The starting design was a nanobody modeled against a DUF3892 domain-containing protein from Leucobacter, lying across a set of strands and an adjoining helix. All structures and affinity changes described here were computed from models of the interface, not measured.

Target sequence: MMSIEITHVRYGSTPKSEQTISQVQWRDTASNASGEMGKHALIVWLESQKGAAFVGDGAARSSVDVVQASPKYVRARGSAAGAATLTELPEF

Starting nanobody: EVQLVESGGGQVETGGSLRLSCQASGSTDKIFIYAWFRQRPGKEREFVATILYDGADPTYGSSVKGRFTISRDNAKSTVYLQMNSLKPEDTAVYYCYAFTPRKASWGQGTQVTVSS

A model of the two together, with the target as the first chain:
């Protein structure tokens, strides 16, 4: 199954938070190609396409999921202590 | 499986315009996103633009924003890259890319050469 790594975030407003992420940079782990997409596209990937996305590597790796809020946003959820989060990513 | 074929490459003078096409075939109803990448001489492939399968959310790399436009023709499973105000640094092989929940697919590439 295809998985994308989220490597960078862009915030569309203040304060900088999961809720205000507007765009992400992603990496195709199979081909190592990196691109950009907006929050809406990422939500479609996760919800409508049942696609996989993650942040971090190794033991810190966290799945990216949609938070069912109004409006919807995305959050990294990991099982390990110290799991990677989206707001720790560099901006682009 | 998805197959992608690029066309429309060629030689053009600085300041000129060119329109690339990418024809998708196979399991095209599964495509989530189309993208254009390019590989400049001696460089790694770099992101140019993306568009969602339904034509929403076009996104551009900083070096092309305002000059290039990605668009899509739903009826023909075709994606376009309109390239305006071309510069010598836009000289590259341009690749169409698409991905689905199963895998990503690449086209063979089309050469764009911008002469000064």
């Amino acid at each position: 199954m295809m998985s994308i790594e989220i490597t960078h975030v862009r915030y569309g407003s203040t304060p900088k938070s999961e809720q205000t992420i507007s765009q992400v940079q992603w990496r195709d782990t199979a081909s190592n190609a990196s691109g950009e997409m907006g929050k809406h596209a990422l939500i479609v990937w996760l919800e409508s396409q049942k696609g996989a996305a993650f942040v971090g590597d190794g033991a810190a790796r966290s799945s990216v999921d949609v938070v069912q809020a109004s409006p919807k946003y995305v959050r990294a959820r990991g099982s390990a202590a110290g799991a990677a989060t989206l707001t720790e990513l560099p901006e682009f | 499986e998805v197959q992608l074929v690029e066309s429309g490459g060629g030689q053009v003078e600085t300041g000129g315009s060119l329109r690339l096409s990418c024809q998708a075939s196979g399991s095209t109803d599964k495509i989530f996103i189309y993208a254009w990448f390019r590989q400049r001489p001696g460089k790694e492939r770099e992101f140019v633009a993306t568009i969602l399968y339904d034509g929403a959310d076009p996104t551009y790399g900083s070096s092309v924003k305002g000059r290039f436009t990605i668009s899509r023709d739903n009826a023909k499973s075709t994606v376009y890259l309109q390239m305006n105000s071309l510069k010598p640094e836009d000289t590259a092989v341009y690749y169409c890319y698409a991905f689905t929940p199963r895998k990503a697919s690449w086209g063979q590439g089309t050469q764009v050469t911008v002469s000064s």

Residues are numbered sequentially along each chain, not by an antibody scheme. In the binder's CDR3, Phe99 sat in a hydrophobic patch formed by target Met2, Ile4, Trp26 and Trp45. Binder Tyr97 hydrogen-bonded to target Asp28, and the backbone of binder Pro101 paired with that of target Met2. Phe32 of CDR1 and Leu52 and Asp57 of CDR2 met the target helix, while framework residues Phe37 and Phe47 covered the target strand from Ala33 to Glu36. This design was the first parent, the running best on which swaps were made.

The first variant, Asp57→Ser + Phe99→Ile + Pro101→Glu + Arg102→Gly, decreased predicted affinity. Binder Ser57 stayed against target His40 and Ala41 but lacked the aspartate's hydrogen bonds to them, and Ile99 no longer reached target Ile4. Binder Glu101 gave up the backbone bond to target Met2 and the contacts with Trp45 and Gln49, while position 102 remained peripheral. Any of these losses could have contributed.

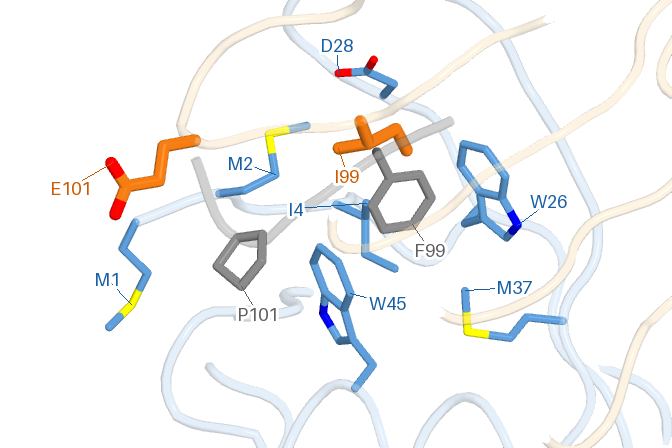
Phe99→Ile and Pro101→Glu near target Met2, Ile4, Trp26 and Trp45, with old side chains gray, new ones orange and target residues blue. The close-ups each come from a single predicted structure, whose polar contacts are dashed; the text goes by what most predictions agree on, which may be fewer bonds.

With Phe32→Leu + Leu52→Tyr + Tyr97→Met + Arg102→Thr, predicted affinity decreased sharply. The variant could not be placed reliably, so only the parent's contacts offered clues. Binder Phe32 had spread its ring over target Ala41, Val44, Trp45 and Gln49, a surface leucine would probably cover less well. Methionine at binder position 97 also lacked the hydroxyl suited to target Asp28.

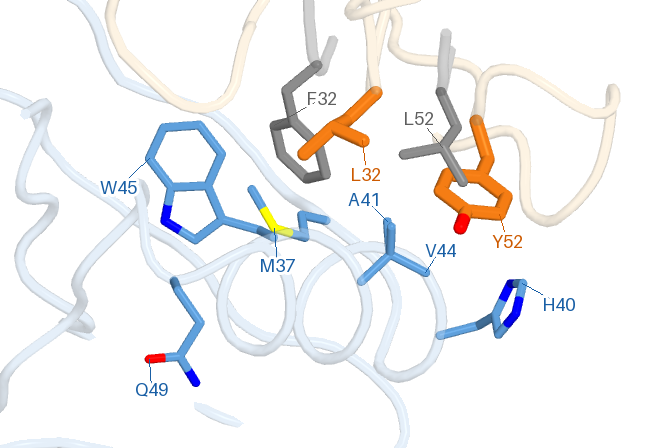
Leu52→Tyr and Phe32→Leu beside target Ala41, Val44, Trp45 and Gln49.

Ile33→Thr + Asp57→Glu + Tyr97→Ile + Ala104→Thr brought a large decrease in predicted affinity and left the binding geometry uncertain. In the parent, Ile33 and Ala104 had touched target Met37 and Met2, respectively, and both positions now became more polar. The binder also lost the tyrosine that bonded to target Asp28, and its acidic side chain facing target His40 grew longer. These effects could not be separated.

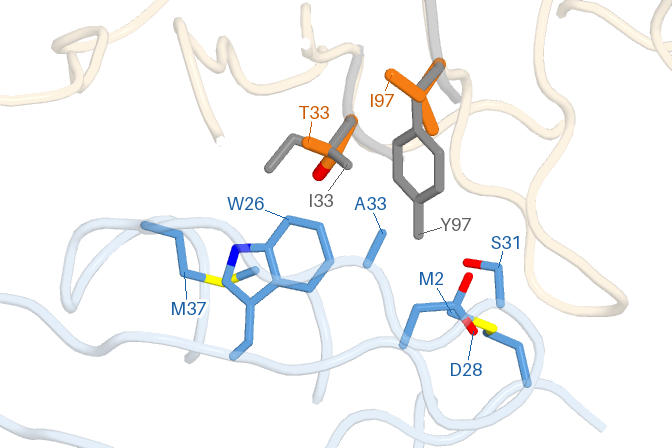
Tyr97→Ile and Ile33→Thr, laid onto the parent's pose, with target Trp26, Asp28 and Met37.

The single swap Thr50→Ala decreased predicted affinity. Binder Thr50 had hydrogen-bonded to the backbone of target Glu36, whereas alanine, with no hydroxyl, only grazed that residue. Binder Thr59, Phe99 and Ala104 also lost contact with target Glu36, Trp26 and Met2, respectively. A small polar side chain can satisfy an exposed backbone group on a strand, and this one probably helped seat the wider interface.

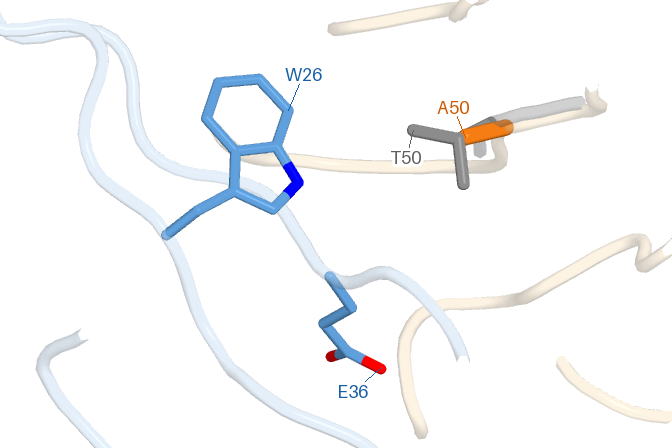
Thr50→Ala with target Trp26 and Glu36.

Predicted affinity for Lys30→Gly + Leu52→Ile + Asp57→Ser + Lys103→Ser decreased relative to the parent. Both binder lysines had been marginal to the interface, and Ile52 kept target Ala41 while adding Val44. Binder Ser57 still touched target Ala41 but lost the hydrogen bonds to its backbone and to His40. That loss was the most plausible cause, though the swap was not tested alone.

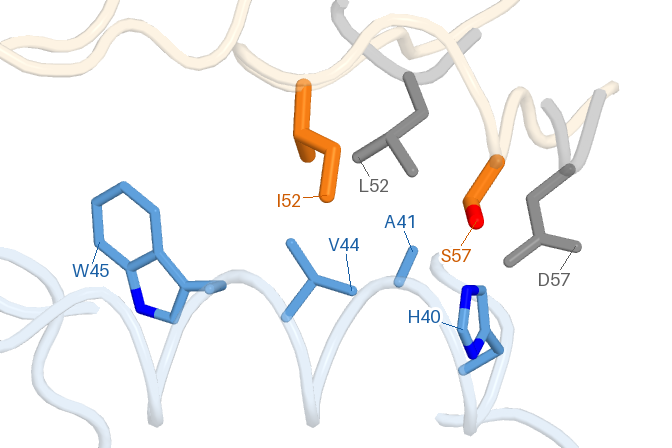
Leu52→Ile and Asp57→Ser near target His40, Ala41 and Val44.

On its own, Leu52→Ile left predicted affinity essentially unchanged, and the parent was retained. Isoleucine rested on target Ala41 as leucine had, although binder Asp57 lost its packing against target His40. An aliphatic residue of equal size thus seemed acceptable here, which pointed to the other swaps as the source of the preceding decrease.

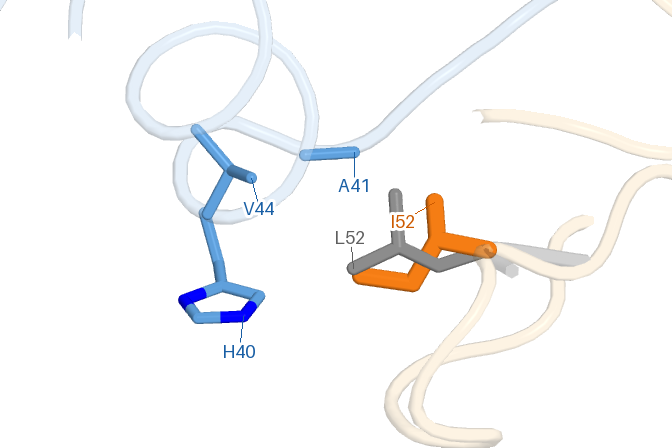
Leu52→Ile alongside target His40, Ala41 and Val44.

For Phe32→Ile + Thr59→Tyr + Tyr97→His + Pro101→Glu, predicted affinity decreased steeply, and no trustworthy arrangement emerged. Binder Phe32 and Pro101 had both leaned on target Trp45 and Gln49, so a smaller residue and a charged one may have undermined the same patch. Binder His97 might have fallen short of target Asp28, and Tyr59 added bulk where threonine had met target Glu36.

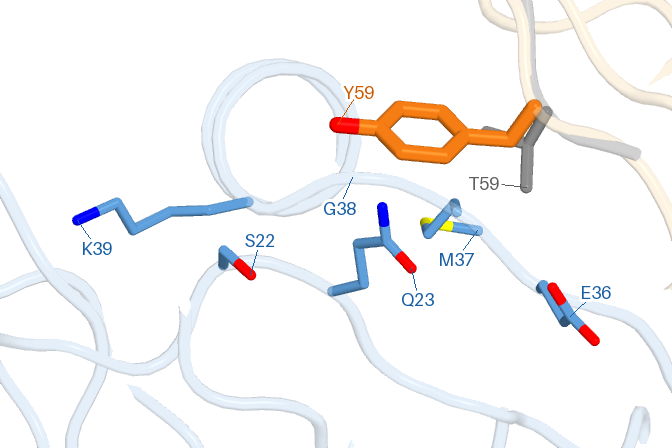
Thr59→Tyr with target Gln23, Glu36, Met37 and Gly38.

The variant Thr50→Ile + Leu52→Phe + Tyr97→Phe + Phe99→Tyr greatly decreased predicted affinity. Its contacts could not be established, but the swaps removed the binder hydroxyls that had bonded to target Asp28 and the Glu36 backbone. They also added a hydroxyl to the ring in the hydrophobic patch and enlarged the residue facing target Ala41. Misplaced polarity and crowding were both possible explanations.

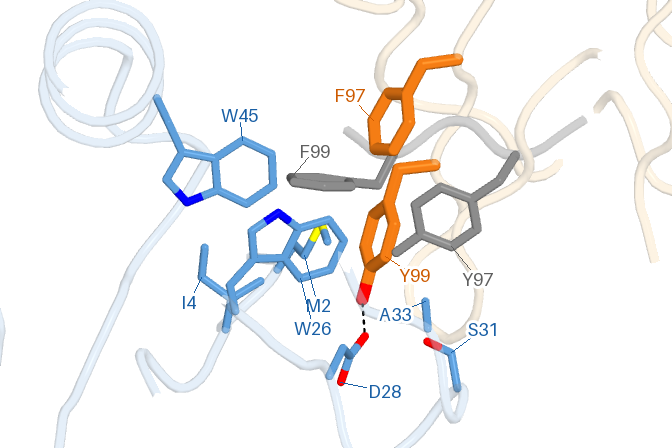
Phe99→Tyr and Tyr97→Phe among target Met2, Ile4, Trp26, Asp28 and Trp45.

Combining Phe32→Trp + Leu52→Glu + Tyr97→Phe + Pro101→Arg produced a large decrease in predicted affinity, with no dependable model of the complex. Charges replaced nonpolar binder residues that had rested on target Ala41 and Trp45, and burying a charge without a partner is generally costly. The larger ring at binder position 32 and the missing hydroxyl at 97 may have added to the cost.

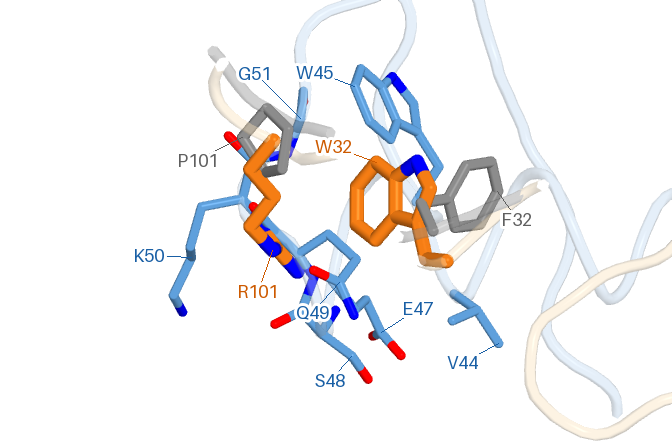
Phe32→Trp and Pro101→Arg, superimposed on the parent's pose, near target Val44, Trp45 and Gln49.

Made alone, Tyr97→Phe decreased predicted affinity. The ring still lay against target Trp26 and now touched Ala33, but the hydrogen bond to target Asp28 was gone. Among other changes, binder Thr50 lost its bond to the target backbone and binder Ala104 left target Met2. Since the swap removed only a hydroxyl, the result suggested that the target's carboxylate favored a hydrogen-bond donor here.

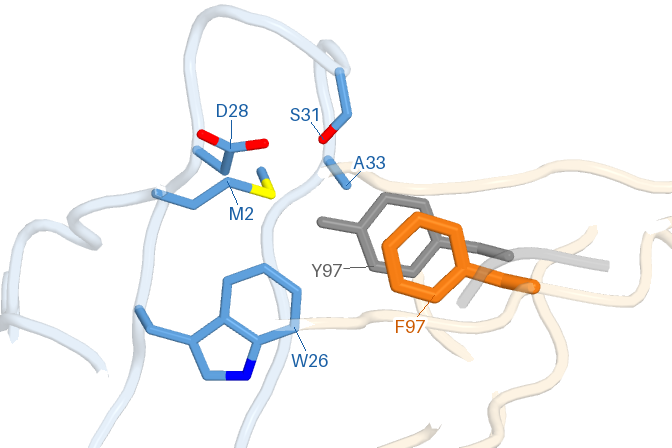
Tyr97→Phe next to target Trp26, Asp28 and Ala33.

Leu52→Trp decreased predicted affinity severely, and the nanobody's placement became uncertain. Binder Leu52 had fitted against Ala41 on the target helix. Given that isoleucine was tolerated at this position, the likely problem was size: an indole may have been too large to fit without displacing the binder.

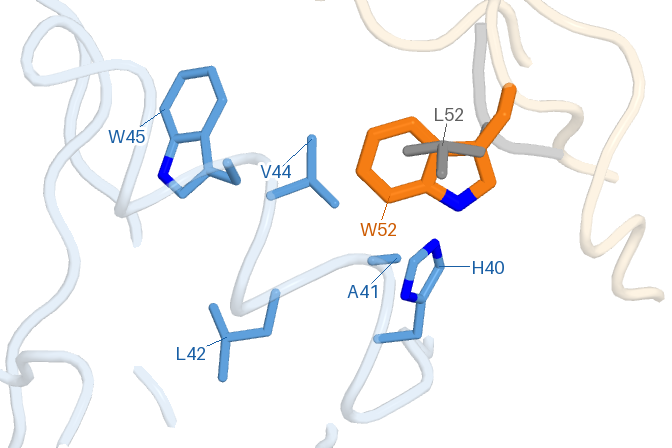
Leu52→Trp by target His40, Ala41, Val44 and Trp45.

With Tyr53→Trp, predicted affinity increased, and this variant became the parent. Binder Tyr53 had only brushed target Val44 and Gln49, whereas the broader indole settled against Val44. The nanobody also shifted. Its Ile33 moved from target Met37 to Trp26, its Thr59 gained target Gly35, and its Tyr97 gained target Ser31, while framework Phe37 and Phe47 lost target Ser34 and Gly35, respectively. Better hydrophobic coverage of the helix probably helped, though the repositioning may have mattered too.

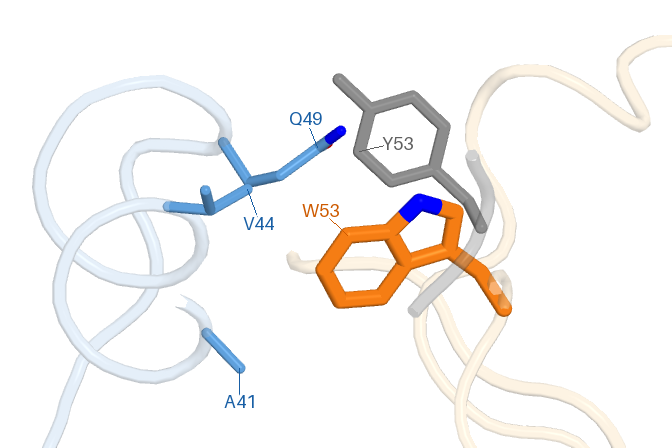
Tyr53→Trp with target Ala41, Val44 and Gln49.

On the new parent, Phe32→Leu + Phe99→Ile + Thr100→Arg + Ala104→Leu caused a steep decrease in predicted affinity. No reliable binding mode was found. Binder Phe32 had been contacting target Met37 and Trp45, and binder Phe99 target Met2, Ile4 and Trp45, so trading both rings for smaller side chains may have left gaps. Binder Arg100 and Leu104 meanwhile added bulk at positions near target Met2.

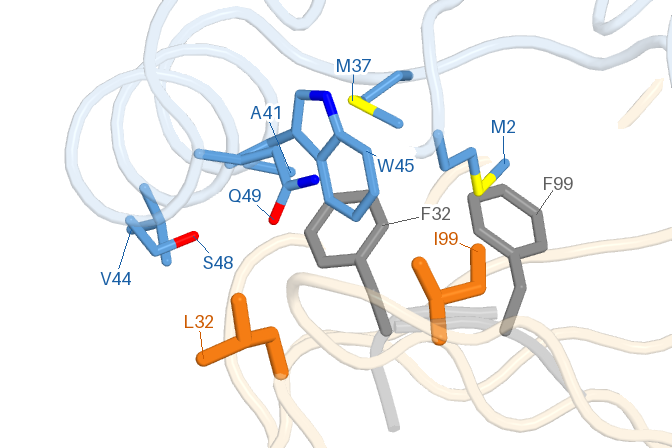
Phe32→Leu and Phe99→Ile around target Met2, Met37 and Trp45.

Predicted affinity for Thr59→Tyr + Phe99→Tyr + Pro101→Met + Ala104→Ile decreased greatly, and the modeled complex was too uncertain to interpret. Every swap enlarged a contacting residue. Binder Thr59 had lain against target Gly35, and binder Phe99, Pro101 and Ala104 had clustered around target Met2. Crowding was plausible, but no single swap could be blamed.

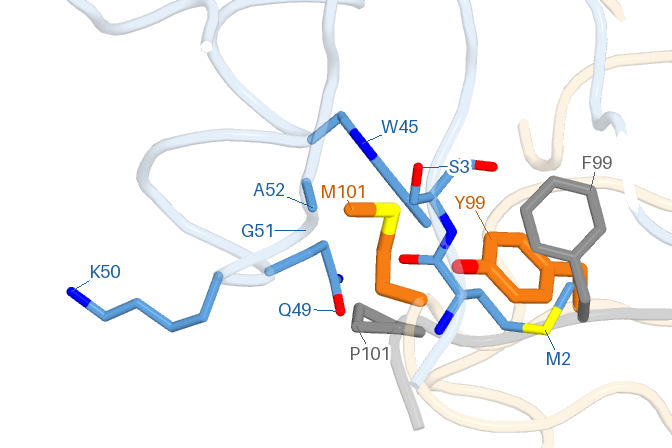
Pro101→Met and Phe99→Tyr, overlaid on the parent's pose, with target Met2, Trp45 and Gln49.

By itself, Phe32→Trp sharply decreased predicted affinity. Phenylalanine had contacted target Met37 and Trp45, but tryptophan rested on Val44 instead, and the nanobody moved. Its framework regained contacts along target Ser34 to Glu36, while binder Ile33, Thr59 and Tyr97 lost those they had acquired with Tyr53→Trp. The indole apparently could not take the phenyl ring's place. Tryptophan had thus helped at a loosely engaged position but hurt at positions already well packed.

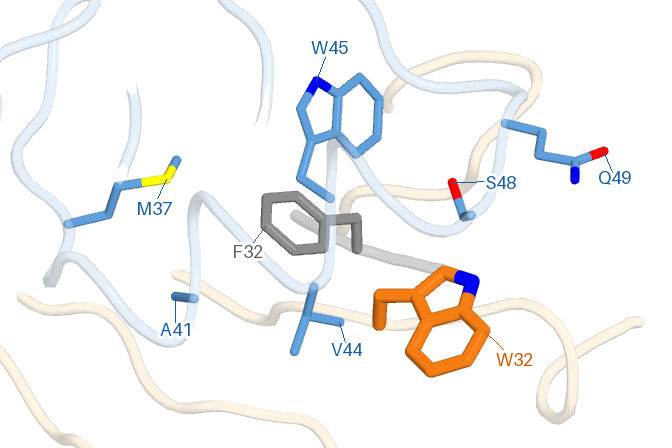
Phe32→Trp beside target Met37, Val44 and Trp45.

The variant Ile33→Tyr + Pro101→Ala + Lys103→Ser + Ala104→Arg greatly increased predicted affinity, and all its swaps were kept. Binder Tyr33 preserved the contact with target Trp26, extended to target Asp28 and Ala33, and hydrogen-bonded to that aspartate. Binder Arg104 stayed against target Met2, reached Ala30 and formed a salt bridge with the same Asp28. Binder Ala101 lost target Gln49 but retained Trp45 and the backbone bond to Met2, while binder Ser103 remained peripheral. The new partners for the target carboxylate probably outweighed a newly close approach of like charges, binder Asp57 and target Glu36, although no variant isolated any of these swaps.

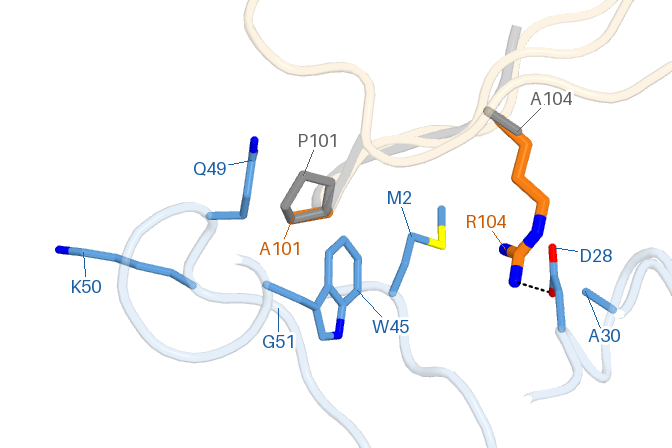
Pro101→Ala and Ala104→Arg with target Met2, Asp28, Ala30 and Trp45.

This last variant was the best overall, with predicted affinity far above that of the starting design. It carried Ile33→Tyr + Tyr53→Trp + Pro101→Ala + Lys103→Ser + Ala104→Arg.

Final nanobody: EVQLVESGGGQVETGGSLRLSCQASGSTDKIFYYAWFRQRPGKEREFVATILWDGADPTYGSSVKGRFTISRDNAKSTVYLQMNSLKPEDTAVYYCYAFTARSRSWGQGTQVTVSS

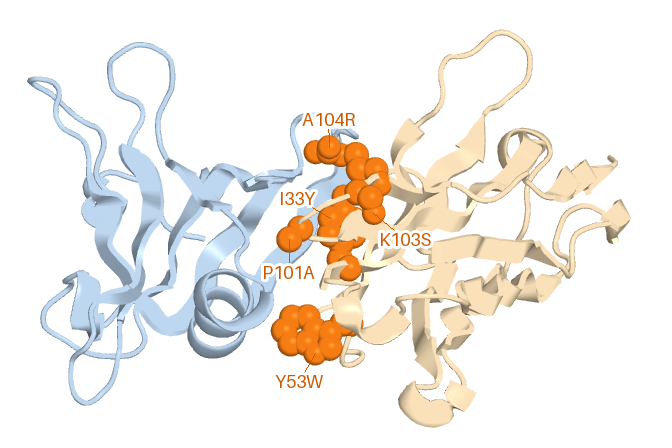
The whole final complex, with the target pale blue, the binder pale orange and side chains that differ from the start as orange spheres.

The predictions favored a binder that combined hydrophobic coverage around target Met2, Ile4, Met37 and Trp45 with polar partners for target Asp28. Phenylalanines at binder positions 32 and 99 supplied the coverage, and Trp53 extended it to target Ala41 and Val44. Binder Tyr33, Tyr97 and Arg104 offered the aspartate hydrogen-bond donors and a positive charge. Target backbone groups were also engaged: binder position 101, as proline or alanine, paired with Met2, and binder Thr50 bonded to Ser34 in the final pose. At binder position 52, leucine or isoleucine sufficed.

The predictions disfavored tryptophan at binder positions 32 and 52, and loss of the hydroxyl at 50 or 97. Less certainly, because the swaps came only in combinations, they argued against replacing binder Phe99, shortening Asp57 to serine in the starting pose, or putting a long or charged side chain at 101. Overall, they favored preserving the size of well-packed residues around the helix and adding reach where a hydrophobic surface or carboxylate could accept another partner.